Replacements in a minibinder against enoyl-CoA hydratase

The target is enoyl-CoA hydratase from Actinopolyspora, or possibly one domain of it: MANTDEVLAEHHDAVLLLTLNRPERLNAWTPTMRDRYCALLEEADRDPAVRSIVVTGAGNGFCAGSDITAPGVEHSVPADTSRGPNLSMSLGKPVITAINGTASGAGLAAALFTDIRFTSPEASLTTAFGRADLVAEHGVGWLLPKLVGIDRAMDLLLSARKVTGLQARSLGLVDRVVPRRKVLPSALEYARTLALEYSPAAMAEIKQRIYSGLETSSELAAYTAHNRMMTVLRGNGDSQGRTGPGRDGARSSSLD

The starting binder has 63 residues: MLDLLELVREALKEFGIDNAEDLLEFFEENLNDLKEFAKKYGYEDEDMDDFEEAIKIVAEMEQ

Modelled complex:
């Protein structure tokens, strides 16, 4: 019962609305909340009655990061790699986030990994991962350059500066900025339009192709870096054959 | 509904104003004109505080 209270699930016809529901703690993640959020996403992905998903926060904010005082936190670092904020990328259905206020650390990560983001002009967004969150940055280091470019990603991560929702829109962190009272309704209408006007197979194909393309770029980048290193080593009369392109089986191993 | 960043850009064009700081001054002096303009893009009178805030933020970004 307490676990179902930390994330609310409401059906709006073919749209599933998930609401992060710890407003008294600024919707900060607990291990229980994360597990329920991920379970609800996985269930929604399998449920033929659900065509699209919207995520928002209860109260005046979206999610202010991880709750390091919550039960179970001490044995779960870093526990999120298989079921974490990036799970939304793997779903065959679109996931839209209504960033209804502050989004920081793990909360911002969860929003950034969804497919489309709405917010208000004055919303406060920051990569200000706390020390624990900074260590486990949730894959944002991989994602952020793809959203905003390397220079902006470096600035956002190193400085941890706060940006407004409108600044975030200008940087490429969010897709639409609307009046605060219209953030959730606009996200729901966008999700409803996708649910009504597009086939599940077409949406899943589009999403899968987009994210698969990011993996291909990673492999090319690694190849380019290897060639650059070999050029330097040949200048010194040294040759190395220790890296091979063409490995299969493990996609996440291409990182960093 | 048009995104607020794009609404600011459209307002600069509509009123022939070169920057967001001047648009903010125009907004404060000509609220009814801005209300009529914003209605064309789906914004109601109670959204005008958010529109003004967007203009302020764009003006800060221009500094």
């Amino acid at each position: 019962m307490a676990n179902t209270d930390e994330v609310l699930a409401e059906h709006h016809d073919a749209v599933l609305l998930l609401t992060l529901n710890r407003p008294e703690r600024l919707n900060a993640w607990t291990p229980t909340m994360r597990d329920r959020y991920c379970a609800l996403l996985e269930e929604a992905d399998r449920d033929p009655a659900v065509r699209s998903i919207v995520v928002t926060g209860a109260g005046n904010g979206f999610c202010a990061g991880s709750d390091i005082t919550a039960p179970g936190v001490e044995h779960s670092v870093p526990a999120d790699t298989s079921r974490g904020p990036n799970l939304s990328m793997s779903l065959g259905k679109p996931v839209i986030t209504a960033i209804n206020g502050t989004a920081s650390g793990a909360g911002l990560a969860a929003a950034l990994f969804t497919d489309i983001r709405f917010t208000s002009p004055e919303a406060s967004l920051t990569t200000a991962f706390g020390r624990a969150d900074l260590v486990a940055e949730h894959g944002v280091g991989w994602l952020l350059p793809k959203l905003v470019g390397i220079d902006r990603a470096m600035d956002l991560l190193l400085s941890a500066r706060k940006v407004t929702g409108l600044q975030a829109r200008s940087l490429g962190l969010v897709d639409r900025v609307v009046p605060r009272r219209k953030v959730l309704p606009s996200a729901l209408e966008y999700a409803r339009t996708l649910a009504l006007e597009y086939s599940p197979a077409a949406m899943a194909e589009i999403k899968q192709r987009i994210y698969s393309g990011l993996e291909t770029s990673s492999e090319l980048a690694a190849y380019t870096a290897h060639n650059r290193m070999m050029t330097v080593l040949r200048g010194n009369g040294d040759s190395q054959g220790r890296t091979g392109p063409g490995r299969d089986g493990a996609r996440s191993s291409s990182l960093d | 509904m048009l995104d607020l960043l794009e609404l600011v850009r459209e307002a600069l064009k509509e009123f022939g104003i070169d920057n967001a700081e001047d648009l903010l001054e125009f907004f404060e002096e000509n609220l009814n004109d801005l209300k009529e303009f914003a209605k064309k893009y789906g914004y109601e009178d109670e959204d005008m505080d958010d529109f003004e805030e967007a203009i302020k933020i764009v003006a800060e970004m221009e500094q």

The target site combines nonpolar residues (Pro121, Leu166, Val177, Val178, Pro179) with positively charged ones (Arg169, Arg176, Arg180, Arg181, Lys182) and a few acidic or polar neighbours. The binder meets it with helices 1 and 4 and the loops leading into them. All structures and binding changes here are computed predictions, unconfirmed by measurement. Each variant is made from and compared with the parent, meaning the best design so far.

Is p.Glu53Leu, in helix 4, likely to make the binder stickier toward the target?

Result: No, it is predicted to be far less sticky. Binder Glu53 only grazes target Glu122, so removing its negative charge looks harmless, yet the leucine variant cannot be placed reliably on the target. The contacts do not explain this loss.

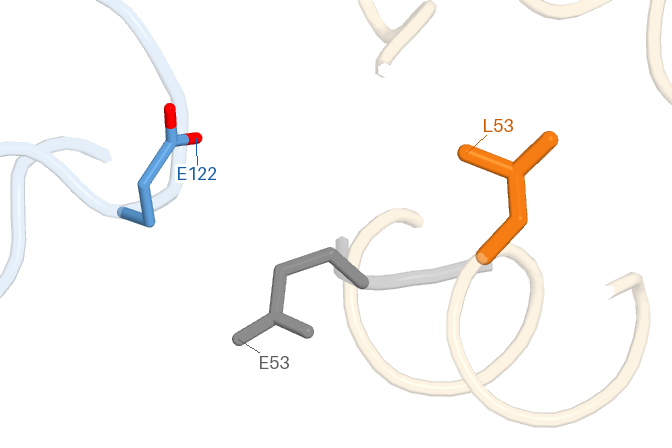
The p.Glu53Leu replacement near target Glu122, with the old side chain gray, the new one orange and the target's residues blue. Dashes in these pictures mark polar contacts in a single prediction; the text counts only contacts that most of the models share.

Claim: the p.Asp47Leu variant, altered in helix 4, binds better than the parent. Agree or disagree?

Result: Disagree; predicted binding is far worse. Binder Asp47 rests against target Pro179 and Lys182 and forms salt bridges with Arg181 and Lys182. With leucine, no dependable complex emerges, probably because an uncharged side chain can replace neither bridge.

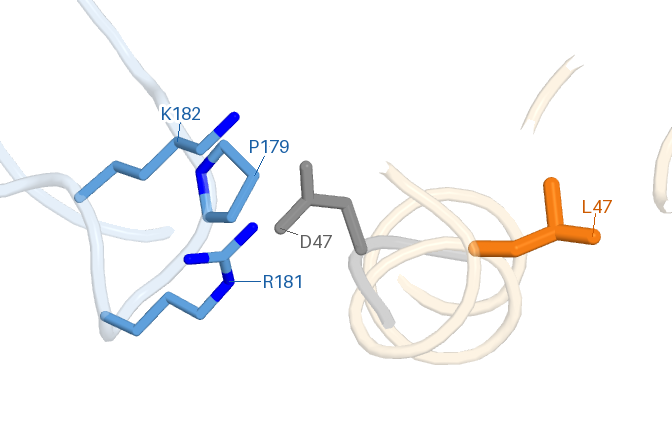
The p.Asp47Leu replacement beside target Pro179, Arg181 and Lys182.

Do p.Leu4Phe and p.Leu5Glu, together in helix 1, leave the target bound more firmly?

Result: No, less firmly in the model. Binder Phe4 keeps the contacts of leucine, including a backbone hydrogen bond with target Val177. Binder Leu5 lies against target Leu166, Arg169 and Ser170, whereas Glu5 reaches only Arg169, forming a salt bridge while binder Glu6 loses its own. Elsewhere a bridge to target Arg180 appears and some contact with Lys182 goes. Reduced packing at position 5 may be the cost, but neither replacement is tested alone.

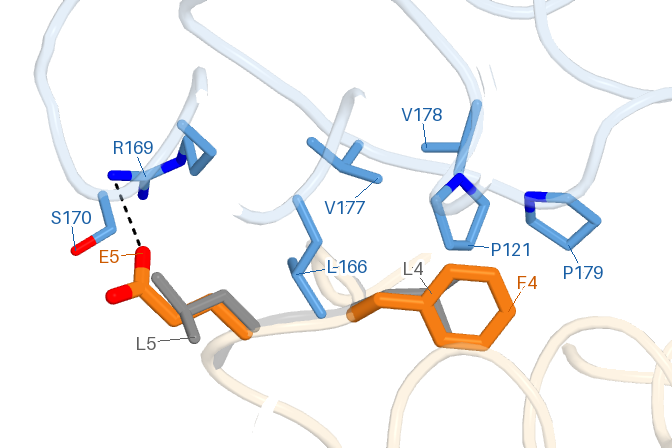
The p.Leu4Phe and p.Leu5Glu replacements among target residues including Pro121, Leu166, Arg169 and Val177.

Say the binder carries p.Tyr43Lys in the loop before helix 4. Gain, loss, or no real change in binding?

Result: A large predicted loss. Binder Tyr43 leans on target Pro179, and the lysine variant has no clear binding position. Aromatic rings pair well with proline, and lysine presumably gives up that fit while bringing positive charge near target Lys182.

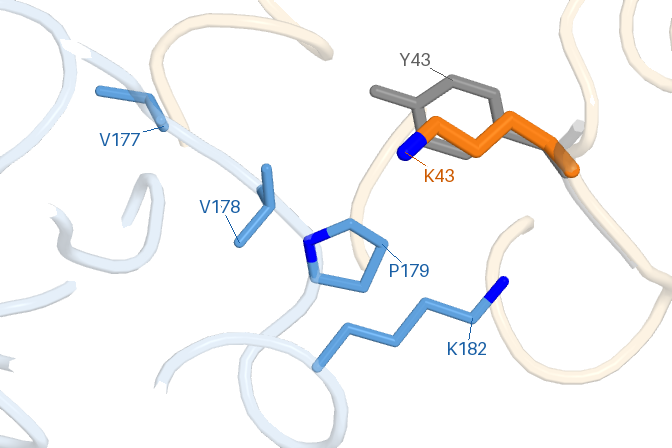
The p.Tyr43Lys replacement with target Val177, Val178, Pro179 and Lys182.

Are p.Asp3Asn, just before helix 1, and p.Val58Ile, in helix 4, likely to make the binder stickier?

Result: No, it is expected to be far less sticky. Binder Asn3 keeps the hydrogen bond to the target backbone at Val177 and adds one at Asp175, but loses the salt bridge with Arg169. Binder Ile58 makes fuller contact with target Leu166 than valine does, while binder Leu5 comes away from Leu166, Arg169 and Ser170. The missing charge is a plausible cause, though Ile58 may contribute.

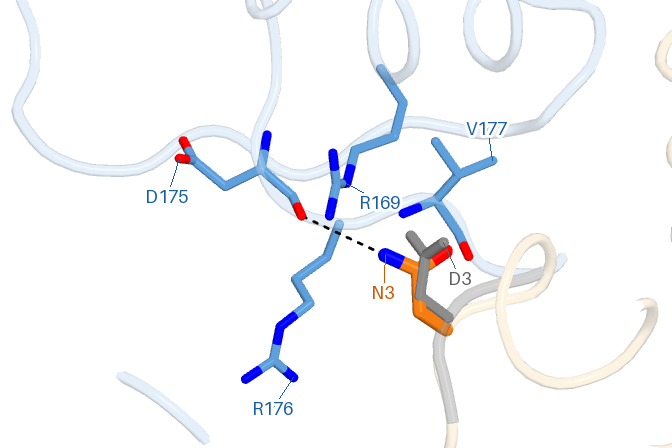
The p.Asp3Asn replacement with target Arg169, Asp175, Arg176 and Val177.

Claim: combining p.Asn32Asp in helix 3 with p.Val58Ala in helix 4 gives a better binder. Agree or disagree?

Result: Agree, it is predicted to bind better, and both replacements enter the parent. Binder position 32 has no lasting target contact before or after, and Ala58 gives up valine's faint touch on target Leu166. Binder Asp50, Glu53 and Met61 gain packing against target Pro121, Leu166 and Ser170 respectively, while positions 3 to 5 lose some. A smaller residue at 58 might let helix 4 settle differently, but the credit cannot be assigned to either replacement.

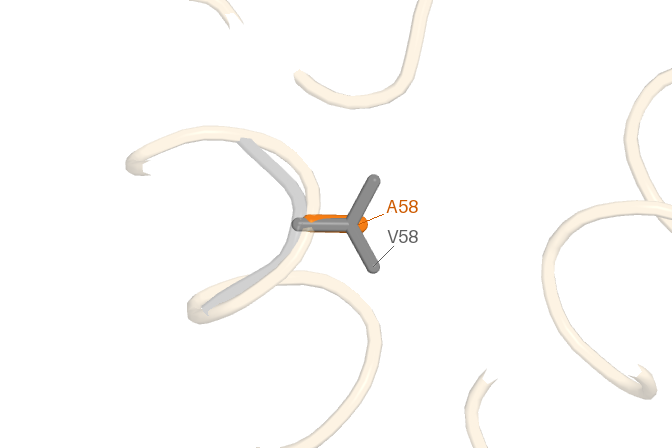
The p.Val58Ala replacement, with no target residue near enough to draw.

Does p.Glu46Phe, in helix 4, leave the target held more firmly than the parent does?

Result: No, the computed hold is far weaker. Binder Glu46 lies along target Arg181 and forms a salt bridge with it. Phe46 instead touches target Pro121 and Pro179, and binder Asp47 loses both its Pro179 contact and its Arg181 bridge. New nonpolar contact apparently cannot repay the lost charge pairs.

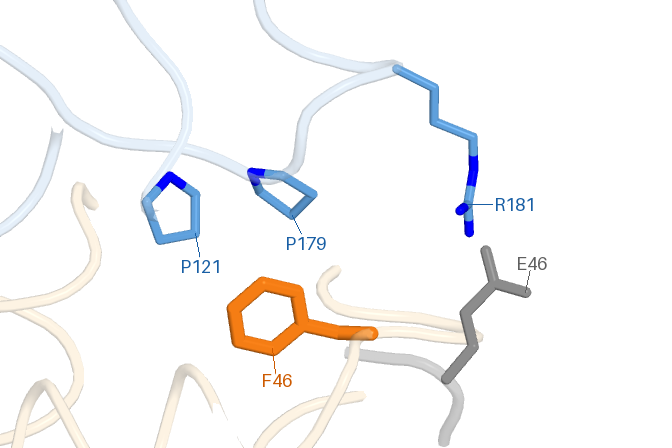
The p.Glu46Phe replacement with target Pro121, Pro179 and Arg181.

Suppose p.Asp3Glu goes into the binder's opening loop. Gain, loss, or no real change?

Result: A large loss in predicted binding. Binder Asp3 pairs with target Arg169, touches Arg176 and hydrogen bonds to the Val177 backbone. Glu3 holds no steady contact, and binder Ala54 also leaves target Leu166. Since glutamate keeps the charge but is one carbon longer, precise reach seems to matter here.

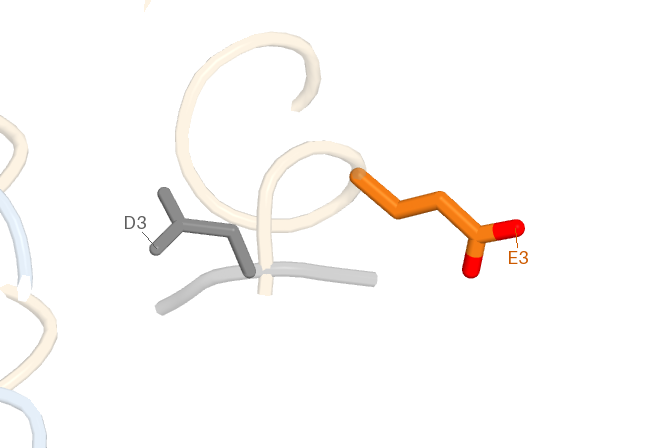
The p.Asp3Glu replacement in close-up.

Is p.Leu4Phe in helix 1, combined with p.Ala54Phe in helix 4, likely to make the binder stickier?

Result: No, the prediction is much weaker binding. In the parent, Leu4 nestles against target Pro121, Val177 and Val178, and Ala54 against target Leu166. The variant yields no trustworthy placement. Phe4 keeps its contacts in the earlier variant, so crowding at position 54 is a reasonable but unproven explanation.

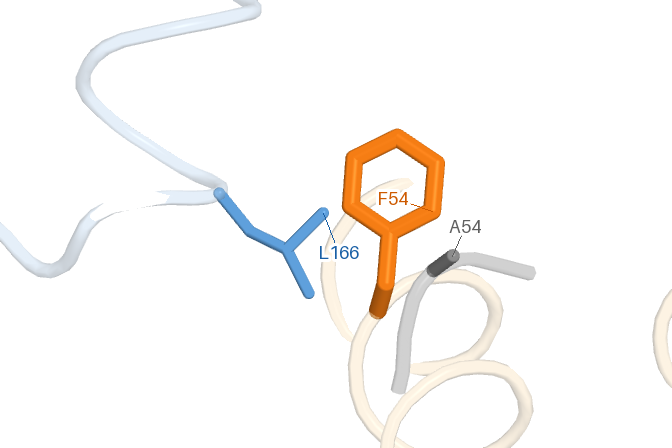
The p.Ala54Phe replacement beside target Leu166.

Claim: the variant with p.Glu44Pro, in the loop before helix 4, and p.Ala54Ile outperforms the parent. Agree or disagree?

Result: Disagree; its modelled binding is far worse. Binder Glu44 bridges to target Arg181 and Ala54 meets target Leu166, but after the replacements the bound arrangement is uncertain. Proline removes a charge and restricts the backbone, while isoleucine adds bulk. Either could be responsible, although both variants that enlarge Ala54 fare badly.

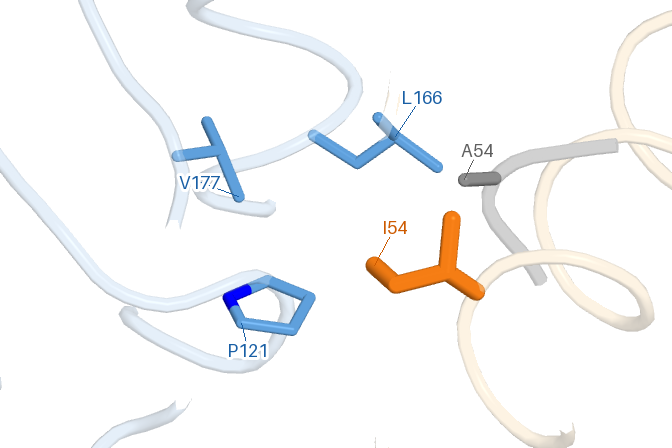
The p.Ala54Ile replacement with target Pro121, Leu166 and Val177.

Would p.Glu53Val, in helix 4, leave the target bound more firmly?

Result: Yes, more firmly by prediction, and this variant becomes the parent. Binder Glu53 touches target Leu166, whereas Val53 sits against Pro121. Binder Asp3, Leu4 and Leu5 regain packing with target Val177, Pro179 and Ser170 respectively, while binder Asp50 and Met61 lose some. Nonpolar character alone cannot explain the gain, given the earlier result with leucine. Valine's compact shape may matter, as may the different parent.

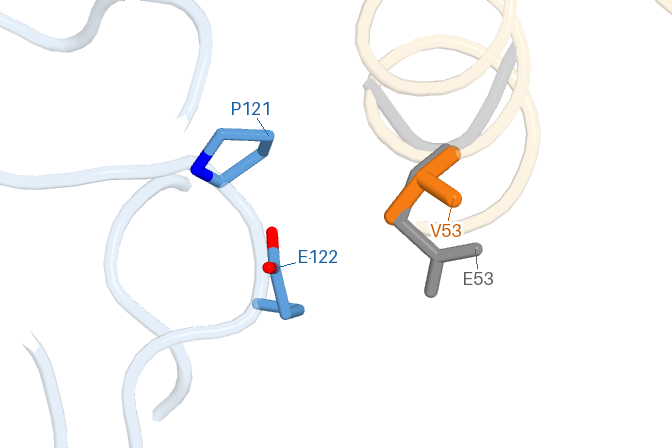
The p.Glu53Val replacement near target Pro121 and Glu122.

Say the opening loop takes p.Asp3Thr. Does binding gain, lose, or stay level?

Result: It loses heavily in the prediction. Binder Asp3 ties the side chain of target Arg169 to a contact with the Val177 backbone, and with threonine no convincing complex is found. Taken with asparagine and glutamate, this suggests that the position needs both the charge and the length of aspartate.

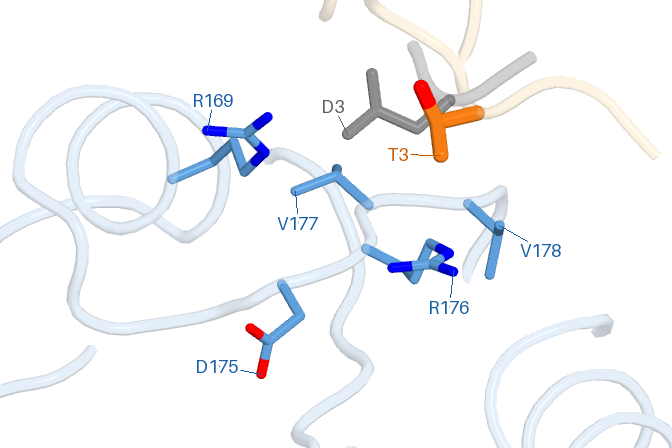
The p.Asp3Thr replacement among target residues including Arg169, Arg176 and Val177.

Are p.Glu6Asp in helix 1 and p.Ile57Leu in helix 4 likely to make the binder stickier?

Result: No, it is computed to be less sticky. Binder Asp6 preserves the salt bridge with target Arg169. Binder Leu57 keeps target Leu166 but trades Pro121 and Thr164 for Gln167. Binder Arg9 also comes near the like charge of target Arg169, and positions 3 and 4 lose some packing. Isoleucine's shape may fit better, though the two replacements cannot be separated.

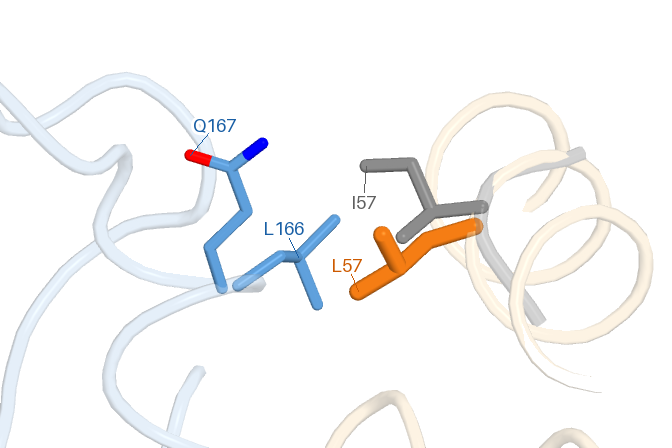
The p.Ile57Leu replacement with target Leu166 and Gln167.

Claim: p.Ile17Glu, in a binder loop, improves on the parent. Agree or disagree?

Result: Disagree; it is expected to bind far worse. Binder Ile17 has no persistent target contact, yet the variant cannot be positioned with confidence. Interface contacts offer no explanation, but isoleucine may support the binder's own fold in a way a charged residue cannot.

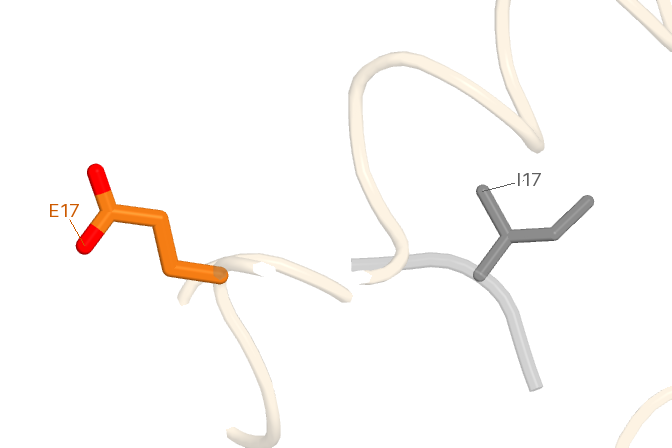
The p.Ile17Glu replacement, with no target residue within drawing range.

Does p.Leu5Tyr, in helix 1, give a firmer hold on the target?

Result: Yes, the modelled hold is firmer, and Tyr5 is carried forward. Like leucine, it lies against target Leu166, Arg169 and Ser170. Binder Ala54 gains contact with target Pro121, while binder Asp3 loses packing against Arg169 but keeps the salt bridge. The broad ring probably covers this patch better, as aromatic faces suit both leucine and arginine.

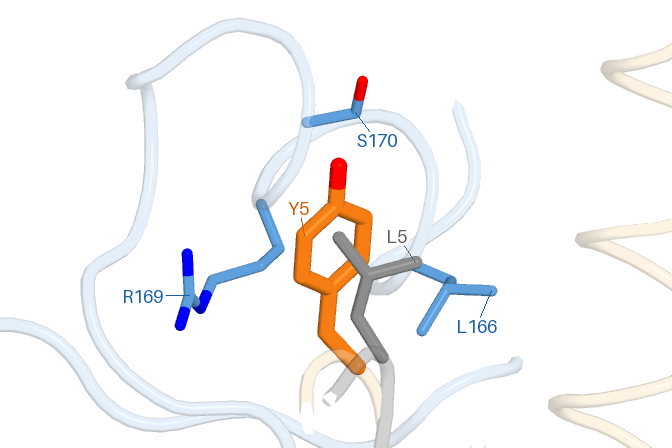
The p.Leu5Tyr replacement with target Leu166, Arg169 and Ser170.

Suppose the binder receives p.Leu4Ile in helix 1 and p.Val53Lys in helix 4. Gain, loss, or no real change?

Result: No real change is predicted, so the parent stays. Binder Ile4 keeps target Pro121 and Val177, including the backbone hydrogen bond, but releases Val178 and Pro179, which binder Met1 picks up. Val53 only brushes target Pro121 and Glu122 in this parent, whereas Lys53 forms a salt bridge with Glu122. These gains and losses may cancel.

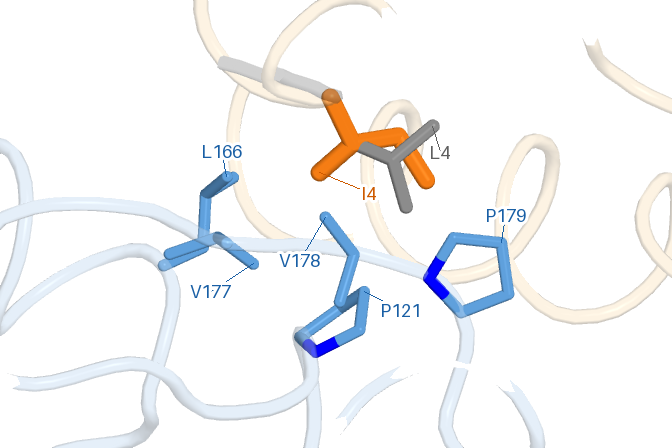
The p.Leu4Ile replacement among target residues including Pro121, Val177, Val178 and Pro179.

The best design carries p.Leu5Tyr, p.Asn32Asp, p.Glu53Val and p.Val58Ala. Its interface is modelled with confidence, and it is predicted to bind far better than the start.

Its sequence is: MLDLYELVREALKEFGIDNAEDLLEFFEENLDDLKEFAKKYGYEDEDMDDFEVAIKIAAEMEQ

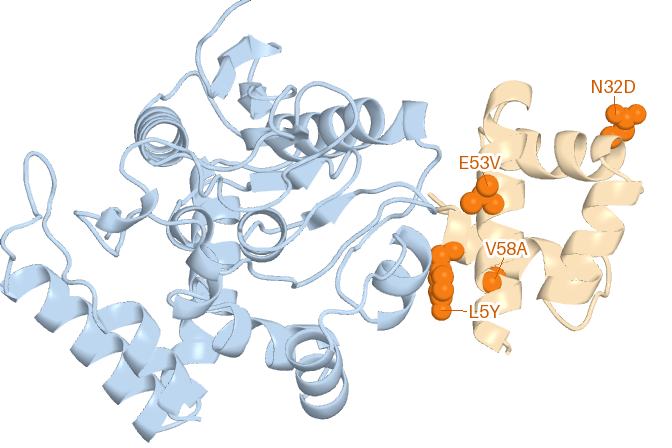
The whole final complex, with the target pale blue, the binder pale orange and side chains that differ from the start as orange spheres.

Against this target, the predictions favor closely fitted nonpolar contacts flanked by acidic side chains. On one side, binder Asp3 and Glu6 pair with target Arg169, with aspartate specifically preferred at position 3. On the other, binder Glu46 and Asp47 pair with target Arg181, and Asp47 also with Lys182.

For packing, they favor binder Leu4 along target Val177 to Pro179, with its backbone hydrogen bond intact, Tyr5 over target Leu166 and Arg169, and Tyr43 on target Pro179. A small Ala54 and a branched Ile57 appear to suit target Pro121 and Leu166, although that evidence, like the support for Asp32 and Ala58, comes from paired replacements. Binder position 53 does well with valine and may tolerate lysine.

The predictions argue against removing the acidic anchors, changing the reach of Asp3, enlarging Ala54, or placing leucine at 53, lysine at 43 or glutamate at 17.